# Mutations in a minibinder against a Comamonadaceae hydrolase

The starting design was a helical minibinder of 77 residues, modelled against a hydrolase from Comamonadaceae.

Target sequence: MRPLSGNGLLLLYLDFDGVLHHENVLWHPRIGAYLSAPEQYKIFQHIGLLETLLAPYPQVRIVLSTSWVRRYGCAKSAKQLGPRLRQRVLGATFHSRMDEDLFMELPRGQQVWEDVLRRKPRGWIALDDDGEGWPPESAGKFIQTHDKDGISHPEVLERLKAALEQLCSK

Starting binder: SLLEEFKQILEAVENNDASEEELRQQVQEALAKLDSDDPEVKRLKRKFRREFAMRDPSKEEMKKFLEEIIAAIEAAQ

Predicted starting complex, target first:
Amino acid sequence: MRPLSGNGLLLLYLDFDGVLHHENVLWHPRIGAYLSAPEQYKIFQHIGLLETLLAPYPQVRIVLSTSWVRRYGCAKSAKQLGPRLRQRVLGATFHSRMDEDLFMELPRGQQVWEDVLRRKPRGWIALDDDGEGWPPESAGKFIQTHDKDGISHPEVLERLKAALEQLCSK
Amino acid sequence: SLLEEFKQILEAVENNDASEEELRQQVQEALAKLDSDDPEVKRLKRKFRREFAMRDPSKEEMKKFLEEIIAAIEAAQ
């Protein structure tokens, strides 16, 4: 059996809502996804910050762990990230051959952990505001973000910087 | 109040007064206004986003969710 993409690589599991912008992303069939938050918050406002943080680590690849993949698919979801981050994306935790209902019943941490088990990366970290279902094996790998400020929250930013250094230092 | 808003949506579900799309829109808008530090309320808000934000839940799924979020808000008061 062929190994999945990401085998032996360093992976960042990346959510969008509450990570790259405020958590309150709503969806409407005629508008698509949009942010419902006070005026200072903008959708995808932290893409540039993540680009800066990842720039020293070209070996880090991205797996999307966002619900955007269920609506838009992996390719269109990755386009939202702009070209520098998009080129790092090698897949998502959800794919169309999965049973969608069973996938959606899993808490977020379990969705990510099952993908880790499938891909068998050399190392991984995850960015998510959702703390449900992360197994003990994720200790030190899961960086819980601030649901309003995402990765820009000072404590989250420091944890992310440290996690990237550790992920890449072996 | 947001509690009354969720109760009105539940009534609409029970009375078959709105489509599944309309109910999802109403619930997601109400949830966006809900700013609570209570762990169960936060968990349910994230559960809705994970399970339903990008698809229309059935009326049975919506009723169950509404009962859970109403109970969590009442317990947090």

All structures, and all gains, losses and neutral effects described here, were computed rather than measured.

The binder sat on the target mainly through its second and third helices. Helix 2 lay along the target strand from V25 to H28, where binder R24, Q25 and Q28 hydrogen-bonded to the backbone of target W27. Helix 3 presented the basic side chains K42, R43, K45, R46, R49 and R50 to acidic target loops bearing E23, D129, D130, E132 and D147. Farther along, binder M54 rested against target W27, S67, W68 and R71.

Each step mutated the best design so far and was judged against it.

## Step 1: R43M

The predicted interaction between the target and the R43M variant suffered. In helix 3, the arginine had lain against target E132 and formed a salt bridge with it, whereas the uncharged methionine only grazed it. Binder R46 also lost its bridge to target D147. Weaker charge pairing was a plausible cause, and R43 stayed.

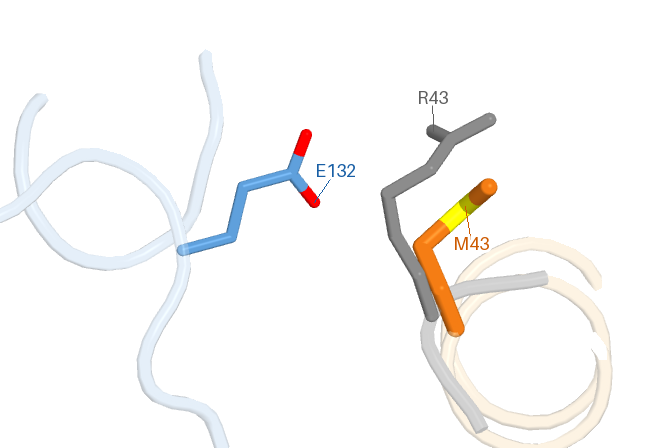
R43M beside target E132, with the old side chain in gray, the new one in orange and the target residue in blue. Here and below, any dashes link polar atoms that lie close in one sampled model; some don't hold up in repeat predictions, and the text doesn't count them.

## Step 2: K45R

K45R likely disfavored complex formation. Arginine reproduced this helix 3 lysine's salt bridge to target E23 and hydrogen bond to target N24. Nearby, however, binder R43 and R49 lost their respective bridges to target E132 and D129, and binder R50 approached the like-charged target R108. The bulkier group may have unsettled its neighbors, and it was not kept.

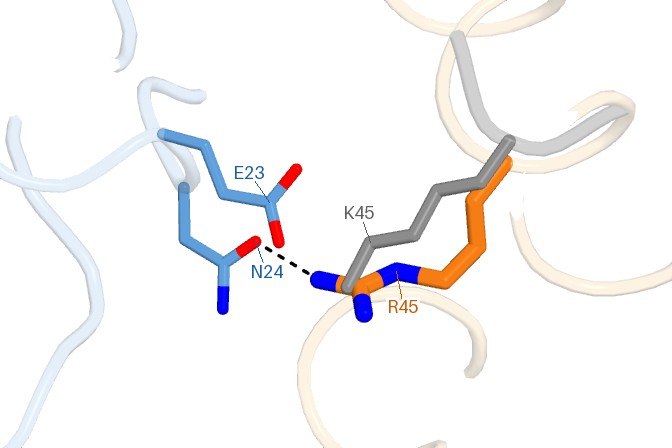
K45R with target E23 and N24.

## Step 3: K45H

The K45H variant showed essentially unchanged predicted binding. Histidine kept the hydrogen bond to target N24 but gave up the bridge to target E23. Elsewhere, binder D56 paired with target R71, while binder R46 lost its bridge to target D147. Position 45 apparently could do without a salt bridge, but with no gain, lysine remained.

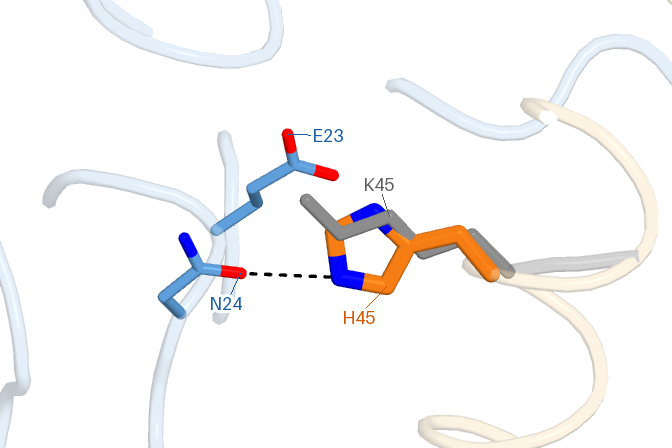
K45H with target E23 and N24.

## Step 4: R55D

In silico, R55D did not appreciably alter affinity for the target. The arginine, in the loop after helix 3, had sat near the like-charged target R70. Aspartate formed a salt bridge with that residue but lay close to target E100, perhaps trading one repulsion for another. The starting design remained the best so far.

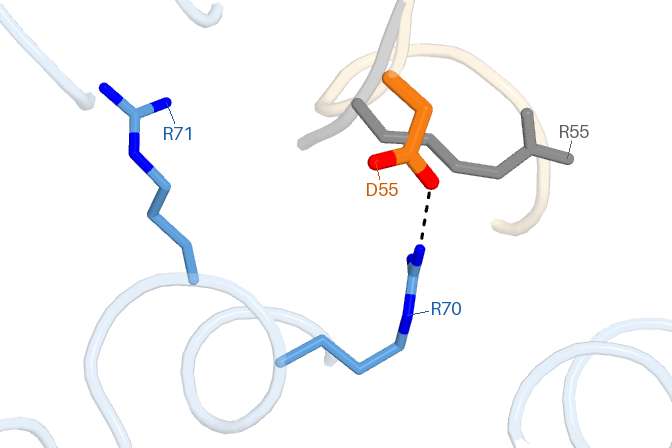
R55D with target R70 and R71.

## Step 5: R24Q

The modelled interaction between the target and the R24Q variant benefited. In helix 2, arginine had leaned on target W27 and hydrogen-bonded to its backbone, yet glutamine made no lasting contact. The local contacts thus did not explain the gain, although a new salt bridge between binder D56 and target R71 suggested that the binder had settled differently. R24Q was carried forward.

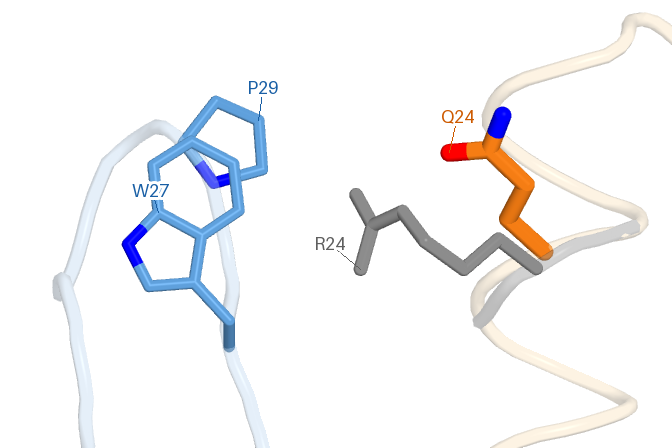
R24Q with target W27 and P29.

## Step 6: R50Y/F65Y

R50Y/F65Y likely favored complex formation. In helix 3, R50 had touched target P107 and bridged target D130 and E132; tyrosine lay against target M104 instead. Position 65, in helix 4, had no stable target contact before or after.

Helix 3 lost further salt bridges, while in helix 2, Q25 gained contact with target H28, and E29 with target L26 and Y34. An aromatic ring may have suited the nonpolar methionine surface, but neither mutation was tested alone, so neither could take the credit. Both were carried forward.

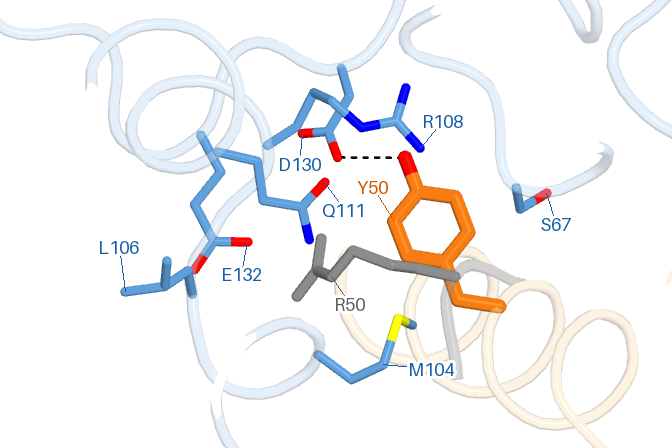
R50Y among target S67, M104, L106, R108, Q111, D130 and E132.

## Step 7: V27I

The V27I variant showed about the same computed binding. Neither valine nor the slightly larger isoleucine at this helix 2 position engaged the target. Changes elsewhere seemed to balance out: binder K42 regained its bridge to target D147, while binder R46 lost its bridge to target D129. Valine stayed.

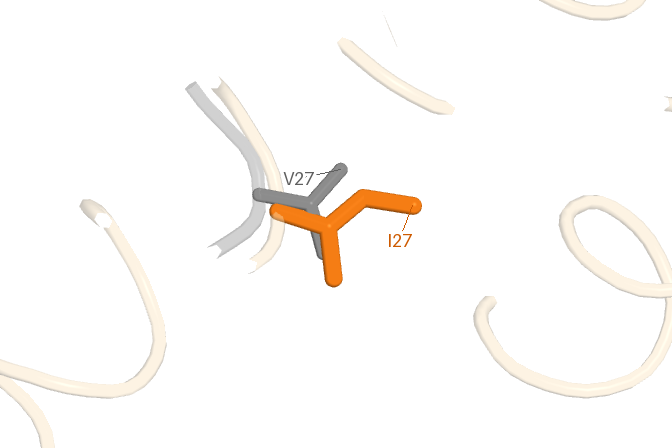
V27I, with no target residue near enough to be drawn.

## Step 8: E21A

In silico, E21A lowered affinity for the target. This helix 2 glutamate had rested on target P29 and paired with target R30, and the short, neutral alanine did neither. Binder Q25 and E29 also lost contacts with target H28, L26 and Y34, suggesting that the glutamate helped hold the helix against the strand. E21 was retained.

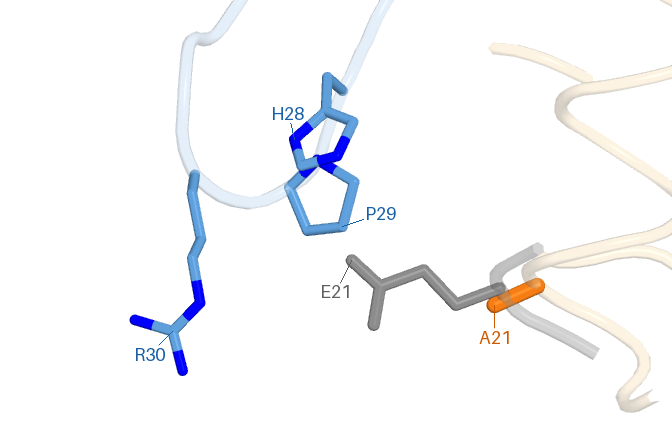
E21A with target H28, P29 and R30.

## Step 9: M54K

The predicted interaction between the target and the M54K variant was essentially unaffected. At the end of helix 3, methionine had by now been lying against target R70 and M104. Lysine contacted target E100 and M104 and formed a salt bridge with target D101. Its long aliphatic stem probably stood in for methionine, with no net return from the charge. It was not adopted.

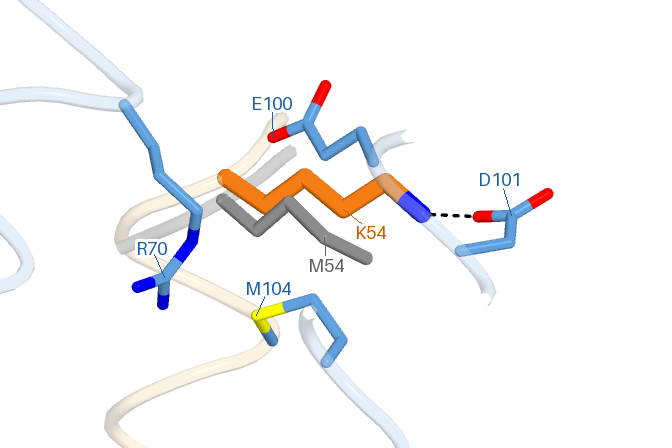
M54K with target R70, E100, D101 and M104.

## Step 10: Q28Y

Q28Y was predicted to strongly disfavor complex formation. Like glutamine, tyrosine lay against target L26, but the hydrogen bond to the backbone of target W27 disappeared. Its helix 2 neighbor E29 also lost contact with target L26 and S36. The rigid ring presumably could not meet the strand as the slender amide had, and Q28 stayed.

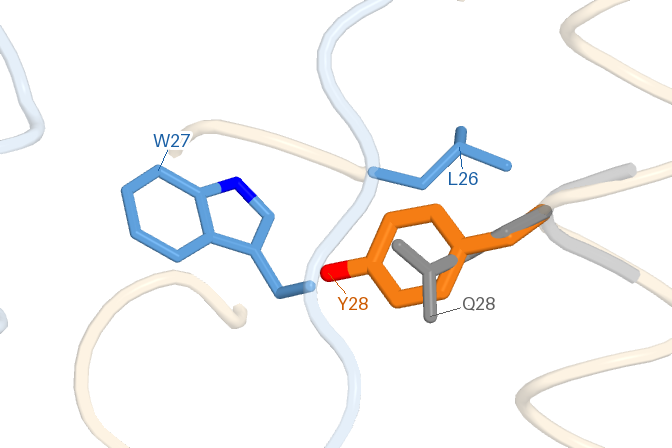
Q28Y with target L26 and W27.

## Step 11: R46L

The R46L variant showed poorer predicted binding. From helix 3, arginine had formed salt bridges with target D129 and D130 and a hydrogen bond to the D129 backbone. Leucine merely brushed these residues and target E23. Although binder R49 picked up a bridge to target D129, a shorter, nonpolar side chain seemed ill suited to this acidic patch. R46 was retained.

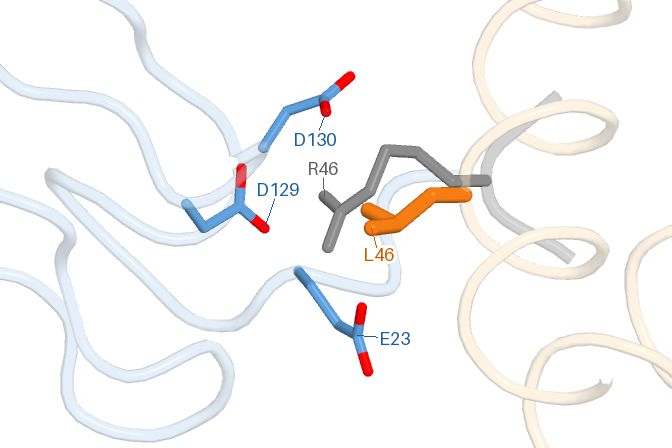
R46L with target E23, D129 and D130.

## Step 12: Q28M

In silico, Q28M reduced affinity for the target. Methionine preserved the contact with target L26 but lacked the amide that had bonded to the backbone of target W27. Binder Q25 and A53 also lost their packing against target H28 and W27, respectively. Because methionine is flexible and close to glutamine in size, the result pointed to the missing hydrogen bond as a cost shared with Q28Y. Glutamine again stayed.

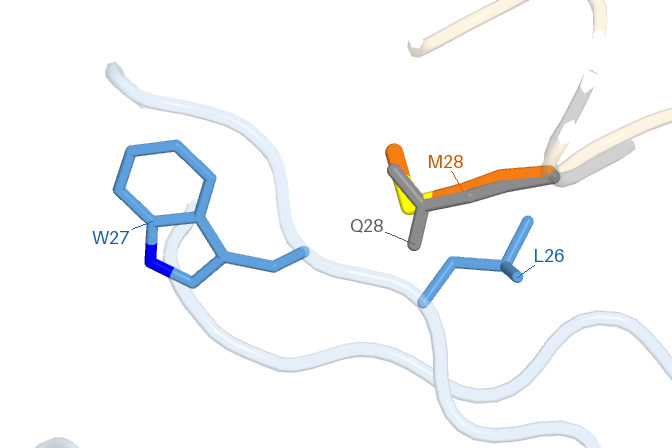
Q28M with target L26 and W27.

## Step 13: A53F

The computed interaction between the target and the A53F variant benefited. Near the end of helix 3, alanine had packed only against target W27. Phenylalanine reached into a pocket lined by target V25, L26, W27, A33, S67, W68 and R71, and kept the backbone hydrogen bond to R71. Burying a large ring among these mostly nonpolar and aromatic groups probably accounted for the gain. A53F was carried forward.

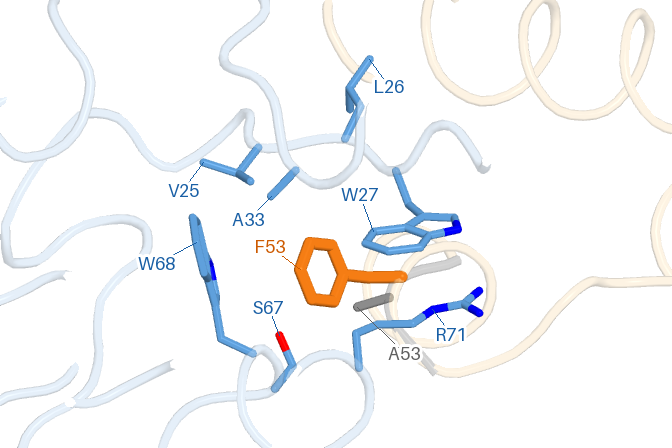
A53F among target V25, L26, W27, A33, S67, W68 and R71.

## Step 14: D35E

D35E likely left complex formation unaffected. From the loop between helices 2 and 3, either acid formed a salt bridge with target K148, whose flexibility presumably absorbed the extra length. Binder K45 lost its hydrogen bond to target N24 at no evident cost. Aspartate stayed.

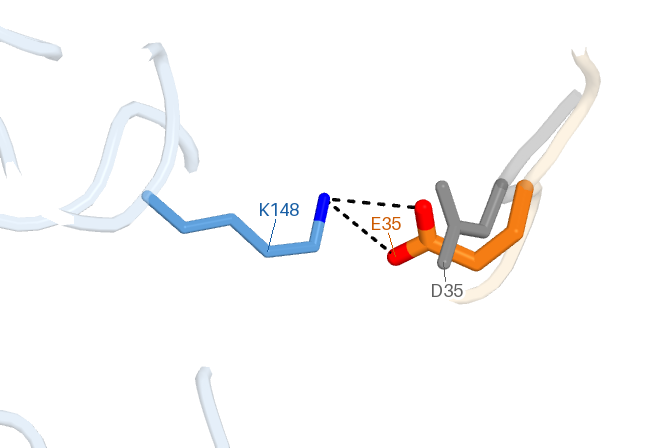
D35E with target K148.

## Step 15: R43G

The R43G variant showed about the same modelled binding. In the best design so far, arginine only skimmed target E132, so glycine had little contact to forfeit. This offered a way to reconcile the result with R43M, which had removed an intact salt bridge from the starting design: a residue's value can depend on the rest of the interface. Glycine was not adopted.

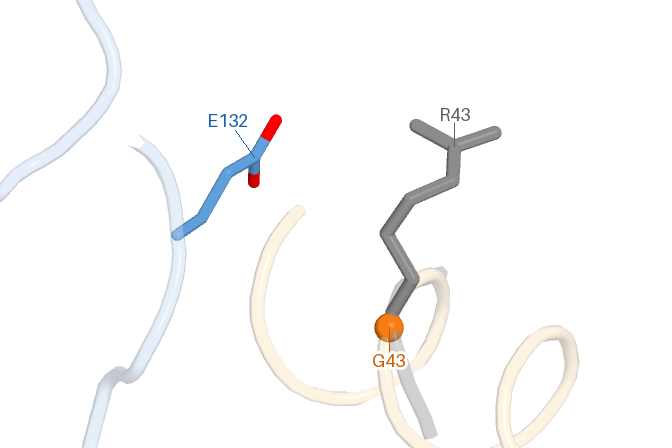
R43G with target E132.

## Step 16: F52E

In silico, F52E sharply lowered affinity for the target. This helix 3 phenylalanine had engaged the target only through a backbone hydrogen bond to R71. With glutamate, that bond vanished, as did the one from the backbone of binder R55 to the same residue. The ring may have supported the binder's own packing and so positioned this stretch of backbone, a role poorly suited to a charged group. F52 was retained.

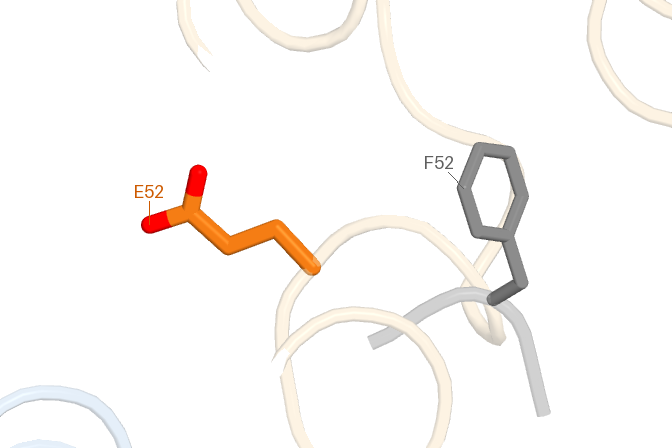
F52E, with the old binder superimposed on the new pose and no target residue near enough to be drawn.

## Step 17: K42R

The predicted interaction between the target and the K42R variant was little affected. In helix 3, arginine turned a glancing contact with target D147 into a salt bridge, but binder R46 lost its bridge to target D130. The changes may have cancelled, and lysine stayed.

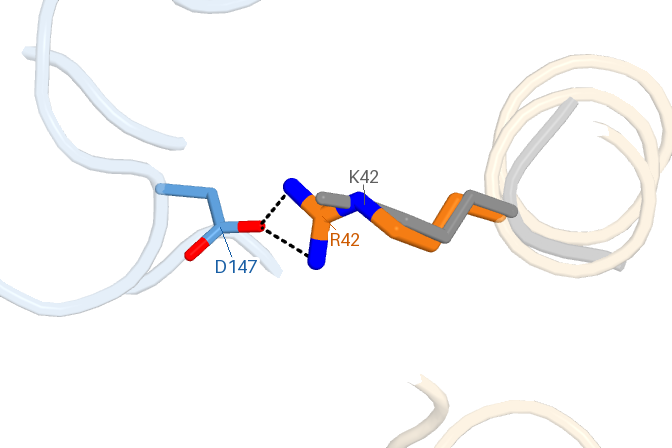
K42R with target D147.

## Step 18: R46K

R46K likely made little difference to complex formation. Lysine kept the bridge to target D129 and still lay against target D130, though it now paired with target E23 in place of D130. Set beside R46L, this suggested that positive charge mattered more here than the shape of arginine. The mutation was not carried forward.

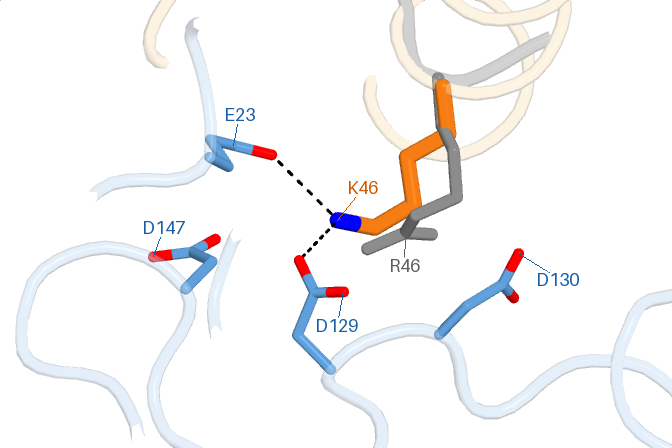
R46K with target E23, D129, D130 and D147.

## The final design: R24Q/R50Y/A53F/F65Y

The best design overall was the variant from step 13: SLLEEFKQILEAVENNDASEEELQQQVQEALAKLDSDDPEVKRLKRKFRYEFFMRDPSKEEMKKYLEEIIAAIEAAQ

It was predicted to bind far better than the starting design, with a confidently modelled interface. In this complex, binder Y50 hydrogen-bonded to target R108 and D130, and binder R55 and D56 formed salt bridges with target D101 and R71, respectively.

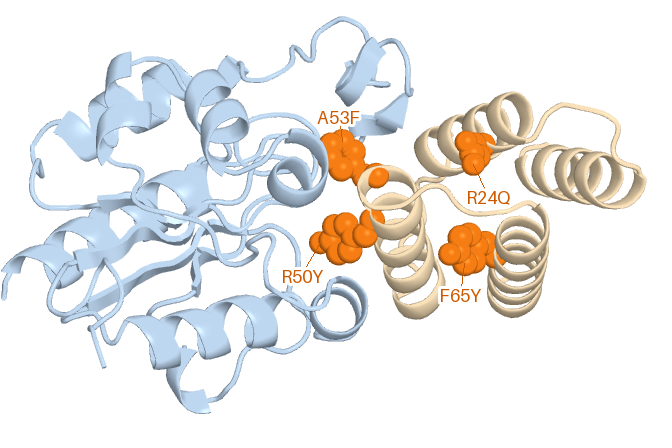
The final complex, with the target in pale blue, the binder in pale orange and the side chains of R24Q/R50Y/A53F/F65Y as orange spheres.

## What the target wants from a binder

The predictions favored a large aromatic side chain at binder position 53, filling the pocket around target W27 and W68, with phenylalanine kept at 52, probably as structural support. Along helix 2, they favored glutamine at 28 to bond with the backbone of target W27, glutamate at 21 to pair with target R30, and glutamine over arginine at 24. Position 46 called for a positive charge, arginine or lysine, facing target D129 and D130. Tyrosines at 50 and 65 were favored as a pair.

The changes most to be avoided were tyrosine at 28 and glutamate at 52. Smaller predicted losses came from methionine at 28, alanine at 21, leucine at 46, arginine at 45, and methionine at 43 while arginine there still bridged target E132. New salt bridges from binder positions 42, 54 and 55 brought no net gain, so the predictions favored filling the pocket and preserving the key polar contacts over simply adding charge pairs.